Substitutions in a nanobody designed against a cyanobacterial acetyltransferase

The target is a GCN5 family acetyltransferase from Cyanophyceae.

Target sequence: MQLRQANIDDIDFILSQERRDEYATFITLWSRDEHNKNITNPDKRYFIIENESGQPSGYVILSGLQSLNRSIELTRIVVTKPGSGYGKRVLPILIKMIFDEYKAHRLWLDVFEHNQRARYVYQTCGFKEEGVLREAVKQGDNYSSLVIMSILESEYYTANT

Starting nanobody, numbered sequentially along the chain: QVQLQESGGGLVQAGGSLRLSCTYSGQIFDVGAFGWFRQAPGKERETVATIYVANGGTQYADAVKGRFTISRDNAKDTVYLEMNSLKPEDTAVYYCASLSDVRFLGGSANWGQGTQVTVSS

This is the structural model for those sequences.
């Protein structure tokens, strides 16, 4: 399993994953034009998750690559087999790349407050919860809160030495 | 795991009403939303209505907005779809689903077996 940097030809695959019914309920859908703009943005980076056979199995979007604070956001991670454990296997690979190759000081993400499974998995990968964005996302005609989680550079290298 | 069982489908004349029920069991700890979906013969399955677990918010497909209402009764572990002003194009197999939040790690859907709704002209 590996991460390949995506190009504009991969956007059809990304759109096909985002428009599945079980994903669309929770993902803010970006148009093709928005994805085209984002994939060419030097502050962002798209990756395709490839299985052992080299087949596309998901994608990743990072933001903040130009941050002077060296603070990178995991903006999106999507896998083609939900519940398969692929996300849990990809996270260590992604974390290593972000600290070792991109020289981040901080890797962060947000997750719905009620999503206890995701919060647990992120915690097992070394993420620590640092705060709550109260009612930050509209879901239907009501609002939900997000939890902010992060790994710091010092924490990553201490855990891996 | 969540198990889902739909009921309340049937034959109804145009302009009529039906209420679908979806009884769920098992742990809903990872469930972010419940949804009603439908699939007409030869067509792709489409979302009809969604109710979010944490905030109770609801969302509807444009084709059913103002005619259908999704609700949840936690005491009965049941999600409802009230369907009013039914049209022949509402004819489909209706599925209940529990949806896990896939935003960051991927998730899963658990589907019921489906219940047929047929709207005659």
């Amino acid at each position: 399993m590996q991460l390949r940097q995506a190009n504009i030809d991969d956007i059809d695959f990304i759109l096909s994953q985002e428009r599945r019914d079980e994903y669309a309920t929770f993902i803010t859908l970006w148009s093709r034009d928005e994805h085209n703009k984002n994939i060419t943005n030097p502050d962002k980076r798209y990756f395709i998750i490839e299985n052992e056979s080299g087949q596309p199995s998901g994608y990743v979007i990072l933001s903040g690559l130009q941050s002077l604070n060296r603070s990178i956001e995991l903006t999106r991670i999507v896998v083609t087999k939900p519940g398969s454990g692929y996300g849990k296997r990809v996270l260590p690979i992604l974390i290593k790349m972000i600290f070792d190759e991109y020289k981040a000081h901080r890797l962060w993400l947000d997750v719905f407050e009620h999503n206890q499974r995701a919060r647990y998995v992120y915690q097992t990968c070394g993420f620590k919860e640092e705060g709550v964005l109260r009612e930050a996302v509209k879901q239907g005609d009501n609002y939900s809160s997000l939890v902010i989680m992060s790994i710091l550079e010092s924490e990553y290298y201490t855990a891996n030495t | 795991q969540v198990q889902l069982q739909e009921s309340g489908g049937g034959l109804v004349q145009a302009g009529g009403s039906l209420r679908l029920s979806c009884t769920y069991s098992g742990q809903i700890f990872d469930v972010g939303a419940f949804g009603w979906f439908r699939q007409a013969p030869g067509k792709e399955r489409e979302t009809v209505a969604t109710i979010y677990v944490a905030n109770g918010g609801t969302q509807y497909a444009d084709a059913v907005k103002g005619r259908f209402t999704i609700s949840r009764d936690n005491a009965k572990d049941t999600v409802y779809l009230e369907m009013n002003s039914l049209k022949p194009e509402d004819t489909a197999v209706y599925y209940c689903a529990s949806l896990s939040d896939v935003r960051f790690l991927g998730g899963s859907a658990n589907w019921g077996q489906g219940t047929q709704v047929t709207v005659s002209s």

All structures and outcomes described here are computational predictions, not laboratory measurements.

The first candidate combines p.Phe29Tyr in CDR1 with p.Asp101Asn in CDR3. Nanobody Phe29 only grazes target His114, whereas Asp101 lies against target Phe26, Phe112 and Asn115 and hydrogen bonds to the last. The pair is predicted to impair binding severely, so the starting design remains the parent sequence. No reliable binding geometry emerges. Losing the charge at position 101 may matter, but the substitutions cannot be judged separately.

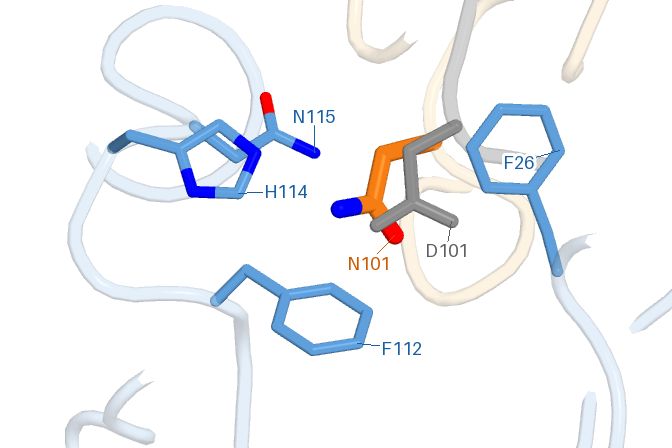
The p.Asp101Asn site with target Phe26, Phe112 and Asn115; close-ups show the old side chain in gray, the new in orange and target residues in blue. These views use one predicted model apiece and draw its polar contacts as dashes; the text follows the consensus of the predictions, so the two can differ.

The next candidate carries p.Ala54Pro in CDR2 and p.Phe104Leu in CDR3. Ala54 touches target His114, while Phe104 contacts target Ile77, Asp110, Val111 and Tyr122, with its backbone hydrogen bonded to Tyr122. Binding is predicted to weaken. The nanobody's placement is uncertain, so contacts cannot show which substitution is responsible.

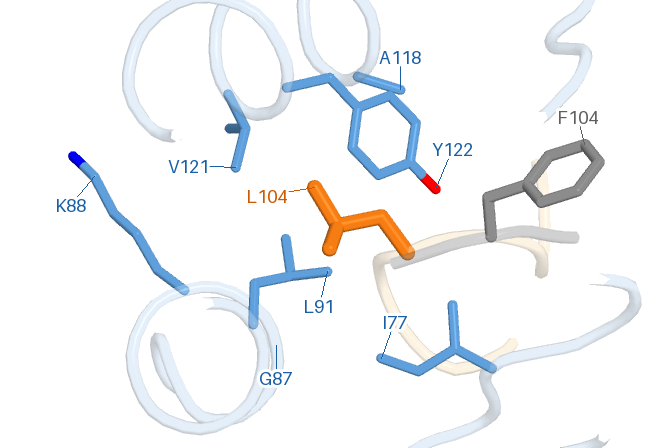
The p.Phe104Leu site among target Ile77, Ala118, Val121 and Tyr122.

The substitution p.Gly106Arg replaces a CDR3 glycine that brushes target Ile77, Val79 and Pro82. It is predicted to impair binding. No dependable complex results, although a long, charged side chain plausibly fits poorly beside these nonpolar residues or restricts the loop's turn.

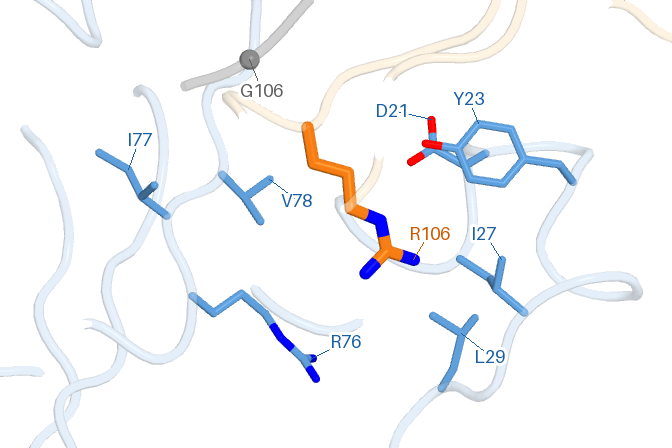
The p.Gly106Arg site with target Asp21, Tyr23, Arg76 and Ile77.

Also in CDR3, p.Ser100Thr accompanies p.Arg103Phe. Ser100 lightly touches target Phe26, and Arg103 forms a salt bridge with target Asp110 while resting on Phe112. This candidate is predicted to improve binding and becomes the parent sequence. Thr100 makes no consistent contact, and Phe103 lies against target Arg76. Nanobody Phe29 now touches target Arg117, Asp30 forms a salt bridge with that arginine, and Phe104 reaches target Val121, although Asp101 loses its packing against target Asn115. A resettling of the loops may explain the gain, which cannot be assigned to either substitution alone.

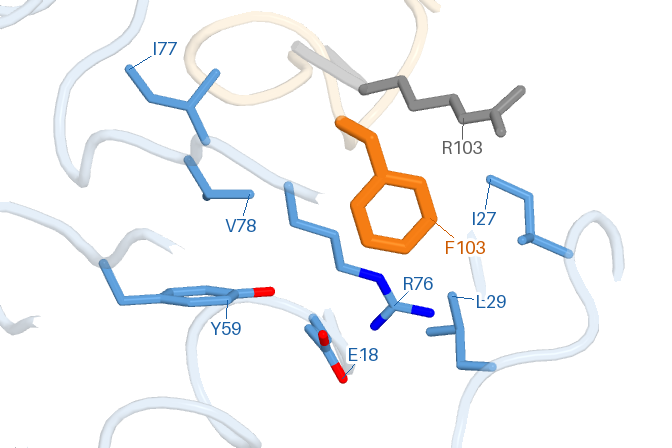
The p.Arg103Phe site with target Ile27, Leu29, Arg76 and Ile77.

On this background come p.Thr50Ile and p.Ser108Lys. Thr50 in CDR2 has no persistent partner, and Ser108 in CDR3 skims target Glu22 and Tyr23. Together they are predicted to weaken binding. Ile50 gains contact with target Phe26, while Lys108 engages nothing consistently, which leaves the decline unexplained.

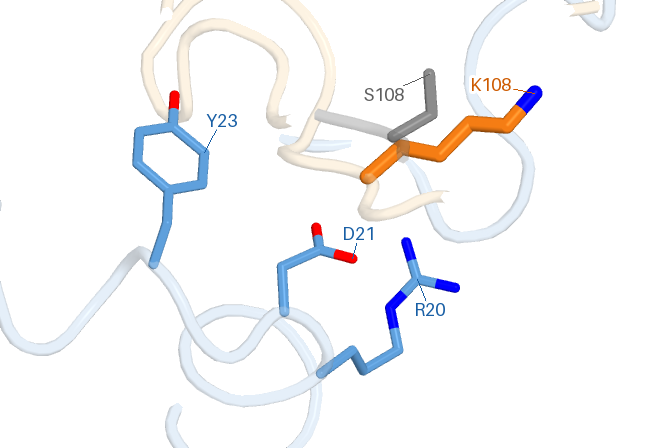
The p.Ser108Lys site with target Arg20, Asp21 and Tyr23.

In CDR2, p.Tyr52Val replaces a ring that rests against target Gln139 and Gly140. It is predicted to impair binding greatly. The complex is poorly defined, and the short, branched valine probably cannot reach the surface that tyrosine covers.

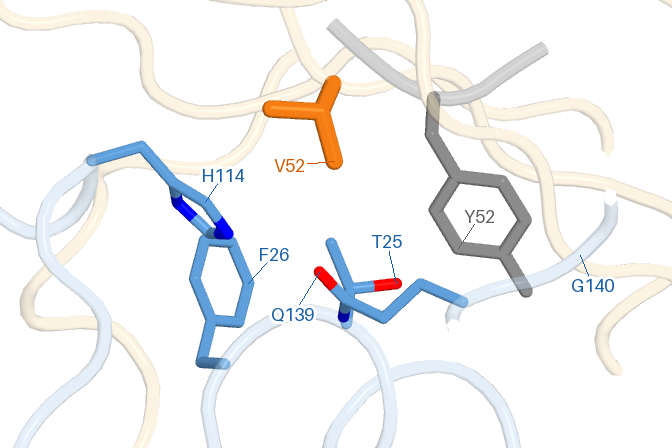
The p.Tyr52Val site with target Thr25, Phe26, Gln139 and Gly140.

Another candidate pairs p.Asn55Leu with p.Phe104Leu. In the parent sequence, Asn55 hydrogen bonds to target Gln139, Asn142, Tyr143 and Ser144, and Phe104 lies along the target helix bearing Arg117, Ala118, Val121 and Tyr122. Binding is predicted to weaken sharply. No credible arrangement is obtained. Leucine cannot reproduce the hydrogen bonds of an amide, though removal of the ring at position 104 may also contribute.

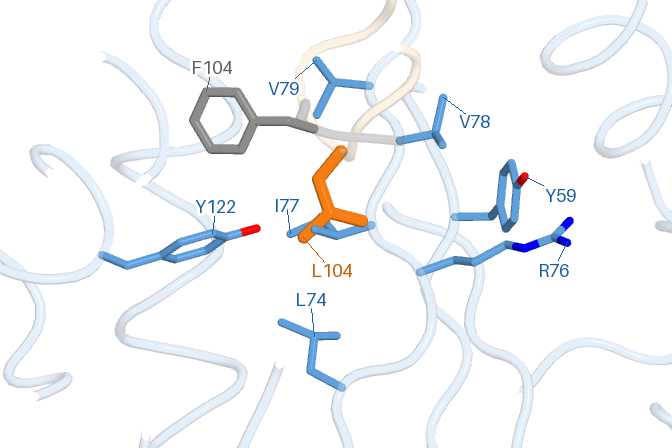
The p.Phe104Leu site, superimposed on the parent's pose, with target Leu74, Ile77, Val79 and Tyr122.

The substitution p.Phe103Tyr adds a hydroxyl to the ring that contacts target Arg76. It is predicted to leave binding essentially unchanged, and the parent sequence keeps Phe103. Tyr103 lies against target Phe112 instead, suggesting an exchange of one contact for another of similar value.

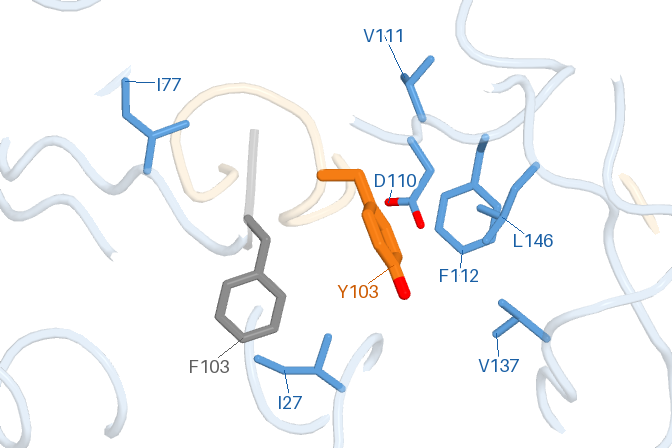
The p.Phe103Tyr site with target Ile27, Asp110, Phe112 and Leu146.

Next, p.Gly57Asn in CDR2 is combined with p.Leu99Lys in CDR3. Gly57 sits at the edge of target Gln139, Asp141 and Asn142, while Leu99 presses against target Glu22 and Phe26. The combination is predicted to impair binding severely. The binding geometry is unresolved. A charge may be unwelcome beside the target's aromatic ring despite the nearby glutamate, or CDR2 may need the flexibility of glycine.

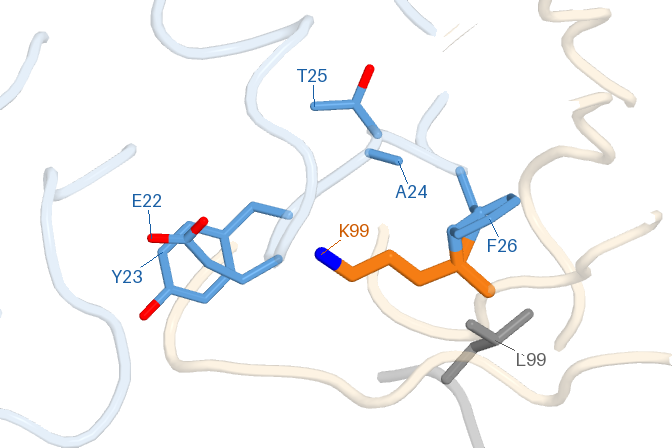
The p.Leu99Lys site with target Glu22, Thr25 and Phe26.

The adjacent substitutions p.Val102Gly and p.Phe103Arg remove a valine touching target Tyr23 and Ile27 and the ring touching target Arg76. They are predicted to strengthen binding, and both enter the parent sequence. Arg103 recovers its salt bridge with target Asp110 and lies against Ile27, Phe112 and Leu146. Nanobody Leu105 gains a main-chain hydrogen bond with the backbone of target Val79, while Phe29 and Asn55 lose packing against target Gln116 and Tyr143, respectively. Glycine may let the loop settle so that arginine pairs its charged tip and shelters its aliphatic stem, although neither change is tested alone.

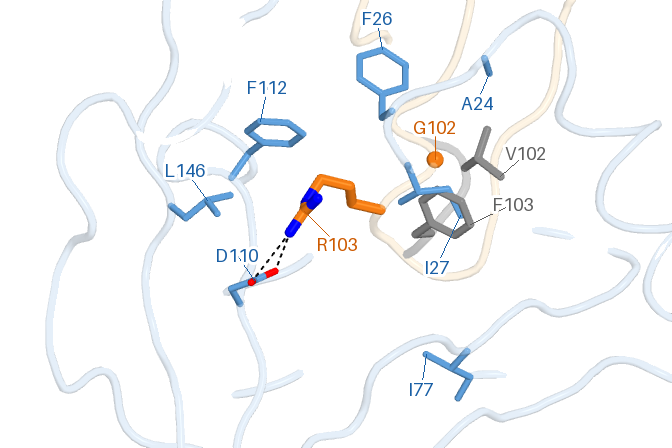
The p.Val102Gly and p.Phe103Arg sites with target Ile27, Asp110, Phe112 and Leu146.

The following candidate carries p.Gln59Thr and p.Arg103Tyr. Gln59 in CDR2 scarcely reaches target Gly140, and Arg103 holds the salt bridge and packing just described. Binding is predicted to weaken greatly. Thr59 contacts target Gly140, and Tyr103 touches target Phe26, Ile27 and Phe112, hydrogen bonding to the Phe26 backbone. Nanobody Leu99 and Phe104 also gain contacts, but the salt bridge disappears and Leu105 loses its hold on target Ile77 and Val79. In this loop, the added packing apparently cannot compensate for those losses.

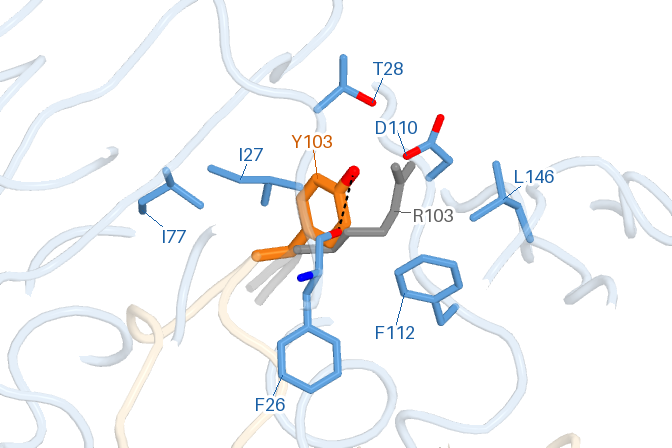
The p.Arg103Tyr site with target Phe26, Ile27, Asp110 and Phe112.

With p.Asn55Phe, a ring replaces the amide that hydrogen bonds to target Ser144 and the Tyr143 backbone, at a position whose main chain bonds to target Asn142. The substitution is predicted to impair binding severely. The nanobody cannot be placed reliably, plausibly because phenylalanine offers bulk where the target presents polar partners.

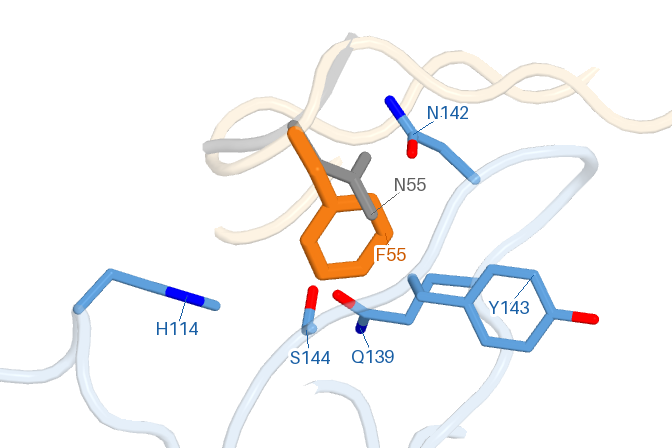
The p.Asn55Phe site, superimposed on the parent's pose, with target Asn142, Tyr143 and Ser144.

The substitution p.Ala54Pro now appears alone, at the alanine that touches target His114. It is predicted to improve binding and joins the parent sequence. Pro54 keeps the same partner. Elsewhere, nanobody Arg45 gains a salt bridge with target Asp21, Leu99 reaches target Thr25 and Ser108 meets target Pro82, while Gly107 loses a backbone hydrogen bond to target Arg20. Proline may stiffen CDR2 in a useful shape. This suggests that p.Phe104Leu accounts for the earlier decline with this proline, though the backgrounds differ.

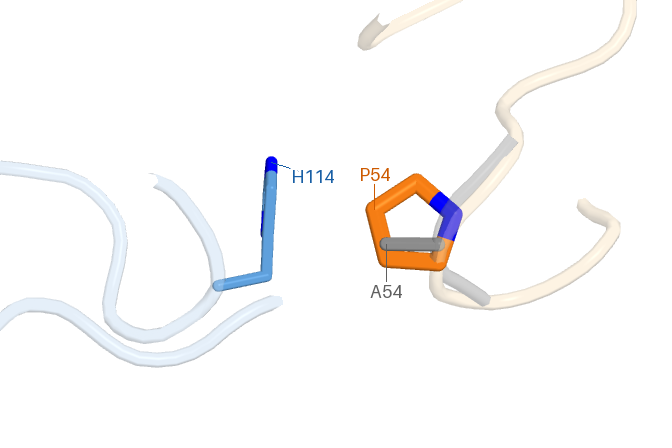
The p.Ala54Pro site beside target His114.

Within CDR3, p.Phe104Leu is then paired with p.Ala109Thr. Phe104 covers target Arg117, Ala118, Val121 and Tyr122, and Ala109 rests on target Glu22. The pair is predicted to weaken binding substantially. Leu104 contacts only target Ile77 and Tyr122, and Thr109 hardly reaches the glutamate. Nanobody Asp101 and Leu105 gain some packing, but Arg45 loses its salt bridge and Leu99 leaves target Glu22 and Thr25. Leucine probably covers the helix less well than a broad ring, while threonine may disturb the region around target Glu22.

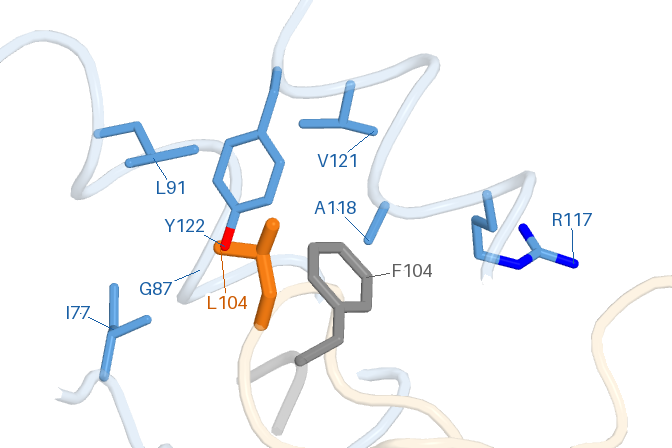
The p.Phe104Leu site with target Ile77, Arg117, Ala118, Val121 and Tyr122.

Another candidate joins p.Asp101Ser to p.Gly102Arg. Asp101 touches target Phe112 and hydrogen bonds to Asn115, while Gly102 passes close to target Glu22, Tyr23, Phe26 and Ile27. These changes are predicted to impair binding greatly. With no well-defined complex, a lost carboxylate interaction and crowding by arginine both remain possible causes.

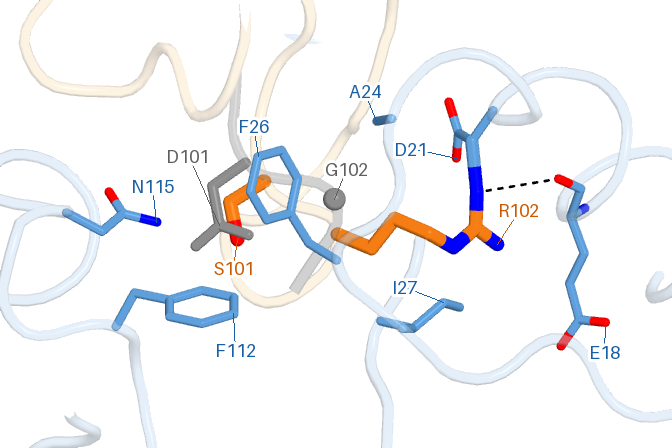
The p.Asp101Ser and p.Gly102Arg sites with target Phe26, Ile27, Phe112 and Asn115.

The substitutions p.Tyr52Leu and p.Phe104Trp alter two aromatic positions. Tyr52 lies between target Thr25 and Phe26 and the Gln139–Gly140 segment, hydrogen bonding to the Thr25 backbone, while Phe104 covers the target helix around Val121. Binding is predicted to weaken sharply. No trustworthy geometry emerges. Leucine lacks the reach and hydroxyl of tyrosine, and tryptophan may be too large for its site.

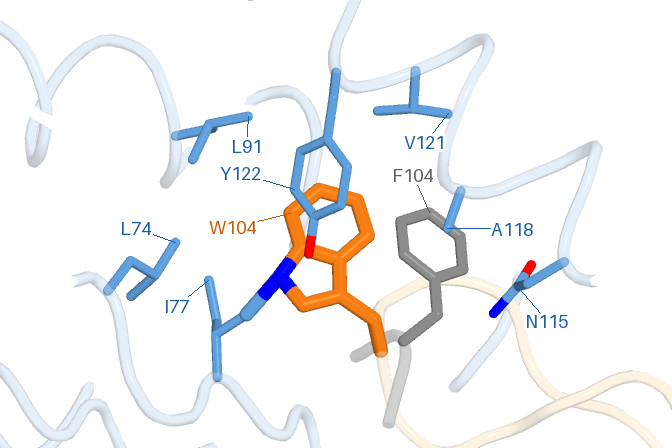
The p.Phe104Trp site with target Ile77, Leu91, Val121 and Tyr122.

The substitution p.Asn55Phe recurs, now beside Pro54, where Asn55 still hydrogen bonds to target Asn142, Tyr143 and Ser144. It is again predicted to impair binding severely. Here a complex can be modelled, and Phe55 retains only its main-chain bond to target Asn142. This supports the inference that the amide's hydrogen bonds give asparagine its value.

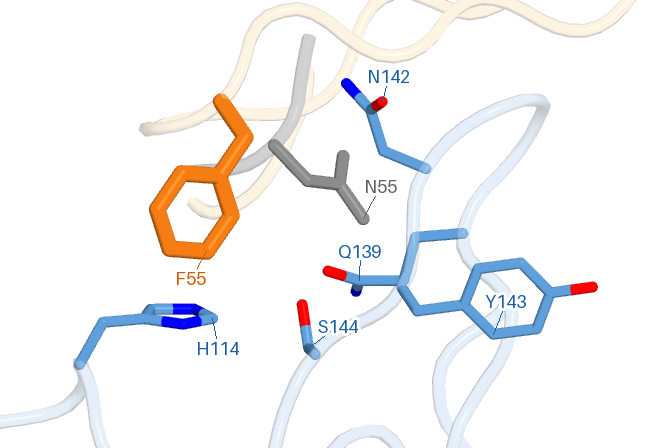
The p.Asn55Phe site with target His114, Asn142, Tyr143 and Ser144.

A further candidate combines p.Gly32Arg in CDR1 with p.Thr100Ser. Gly32 just brushes target Phe26, and Thr100 grazes target Glu22 and Phe26. The candidate is predicted to weaken binding greatly. Its placement is uncertain. Arginine may crowd the target's phenylalanine, but a contribution from the return to serine cannot be excluded.

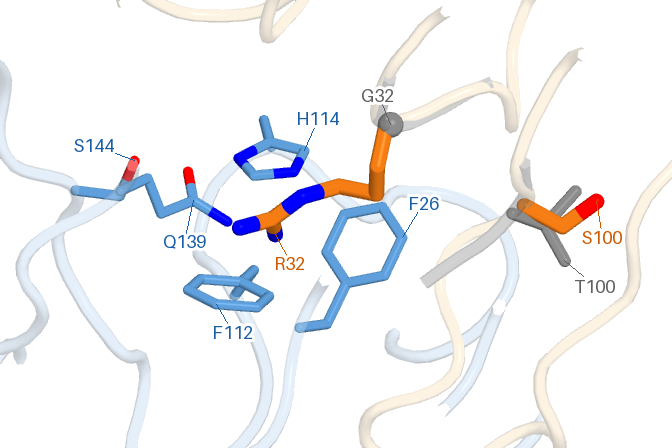
The p.Gly32Arg and p.Thr100Ser sites, superimposed on the parent's pose, with target Phe26, Phe112 and His114.

The best design overall carries p.Ala54Pro, p.Ser100Thr and p.Val102Gly, with Arg103 restored. It is predicted to bind far better than the starting nanobody, and its interface is modelled with moderate confidence.

Final sequence: QVQLQESGGGLVQAGGSLRLSCTYSGQIFDVGAFGWFRQAPGKERETVATIYVPNGGTQYADAVKGRFTISRDNAKDTVYLEMNSLKPEDTAVYYCASLTDGRFLGGSANWGQGTQVTVSS

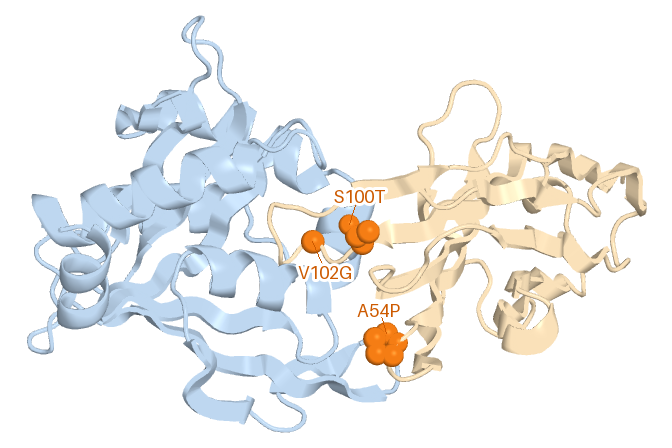
The whole final complex, with the target in pale blue, the nanobody in pale orange and side chains that differ from the start as orange spheres.

Against this target, the predictions favor a CDR3 that combines nonpolar packing with specific polar interactions. Nanobody Leu99 covers target Glu22, Thr25 and Phe26, Asp101 hydrogen bonds to target Asn115, and Phe104 spreads over the target helix from Arg117 to Tyr122. The Leu105 backbone pairs with the target strand at Ile77 and Val79. Position 103 accepts an aromatic ring alongside Val102, but the preferred combination is a flexible Gly102 followed by an arginine that reaches target Asp110.

In CDR2, the predictions favor a long, hydroxyl-bearing aromatic at position 52, proline at 54 against target His114, and a small amide at 55 that bonds to target Tyr143 and Ser144. The nanobody's Thr58 backbone engages target Asp141, and framework Phe37, Arg45 and Trp111 surround target Asp21, although none of these positions is varied. Single substitutions argue against valine at 52, phenylalanine at 55 and arginine at 106. Paired substitutions argue, less directly, against replacing Asp101 or Phe104 and against placing long, positively charged side chains at positions 32, 99 or 102, near target Phe26.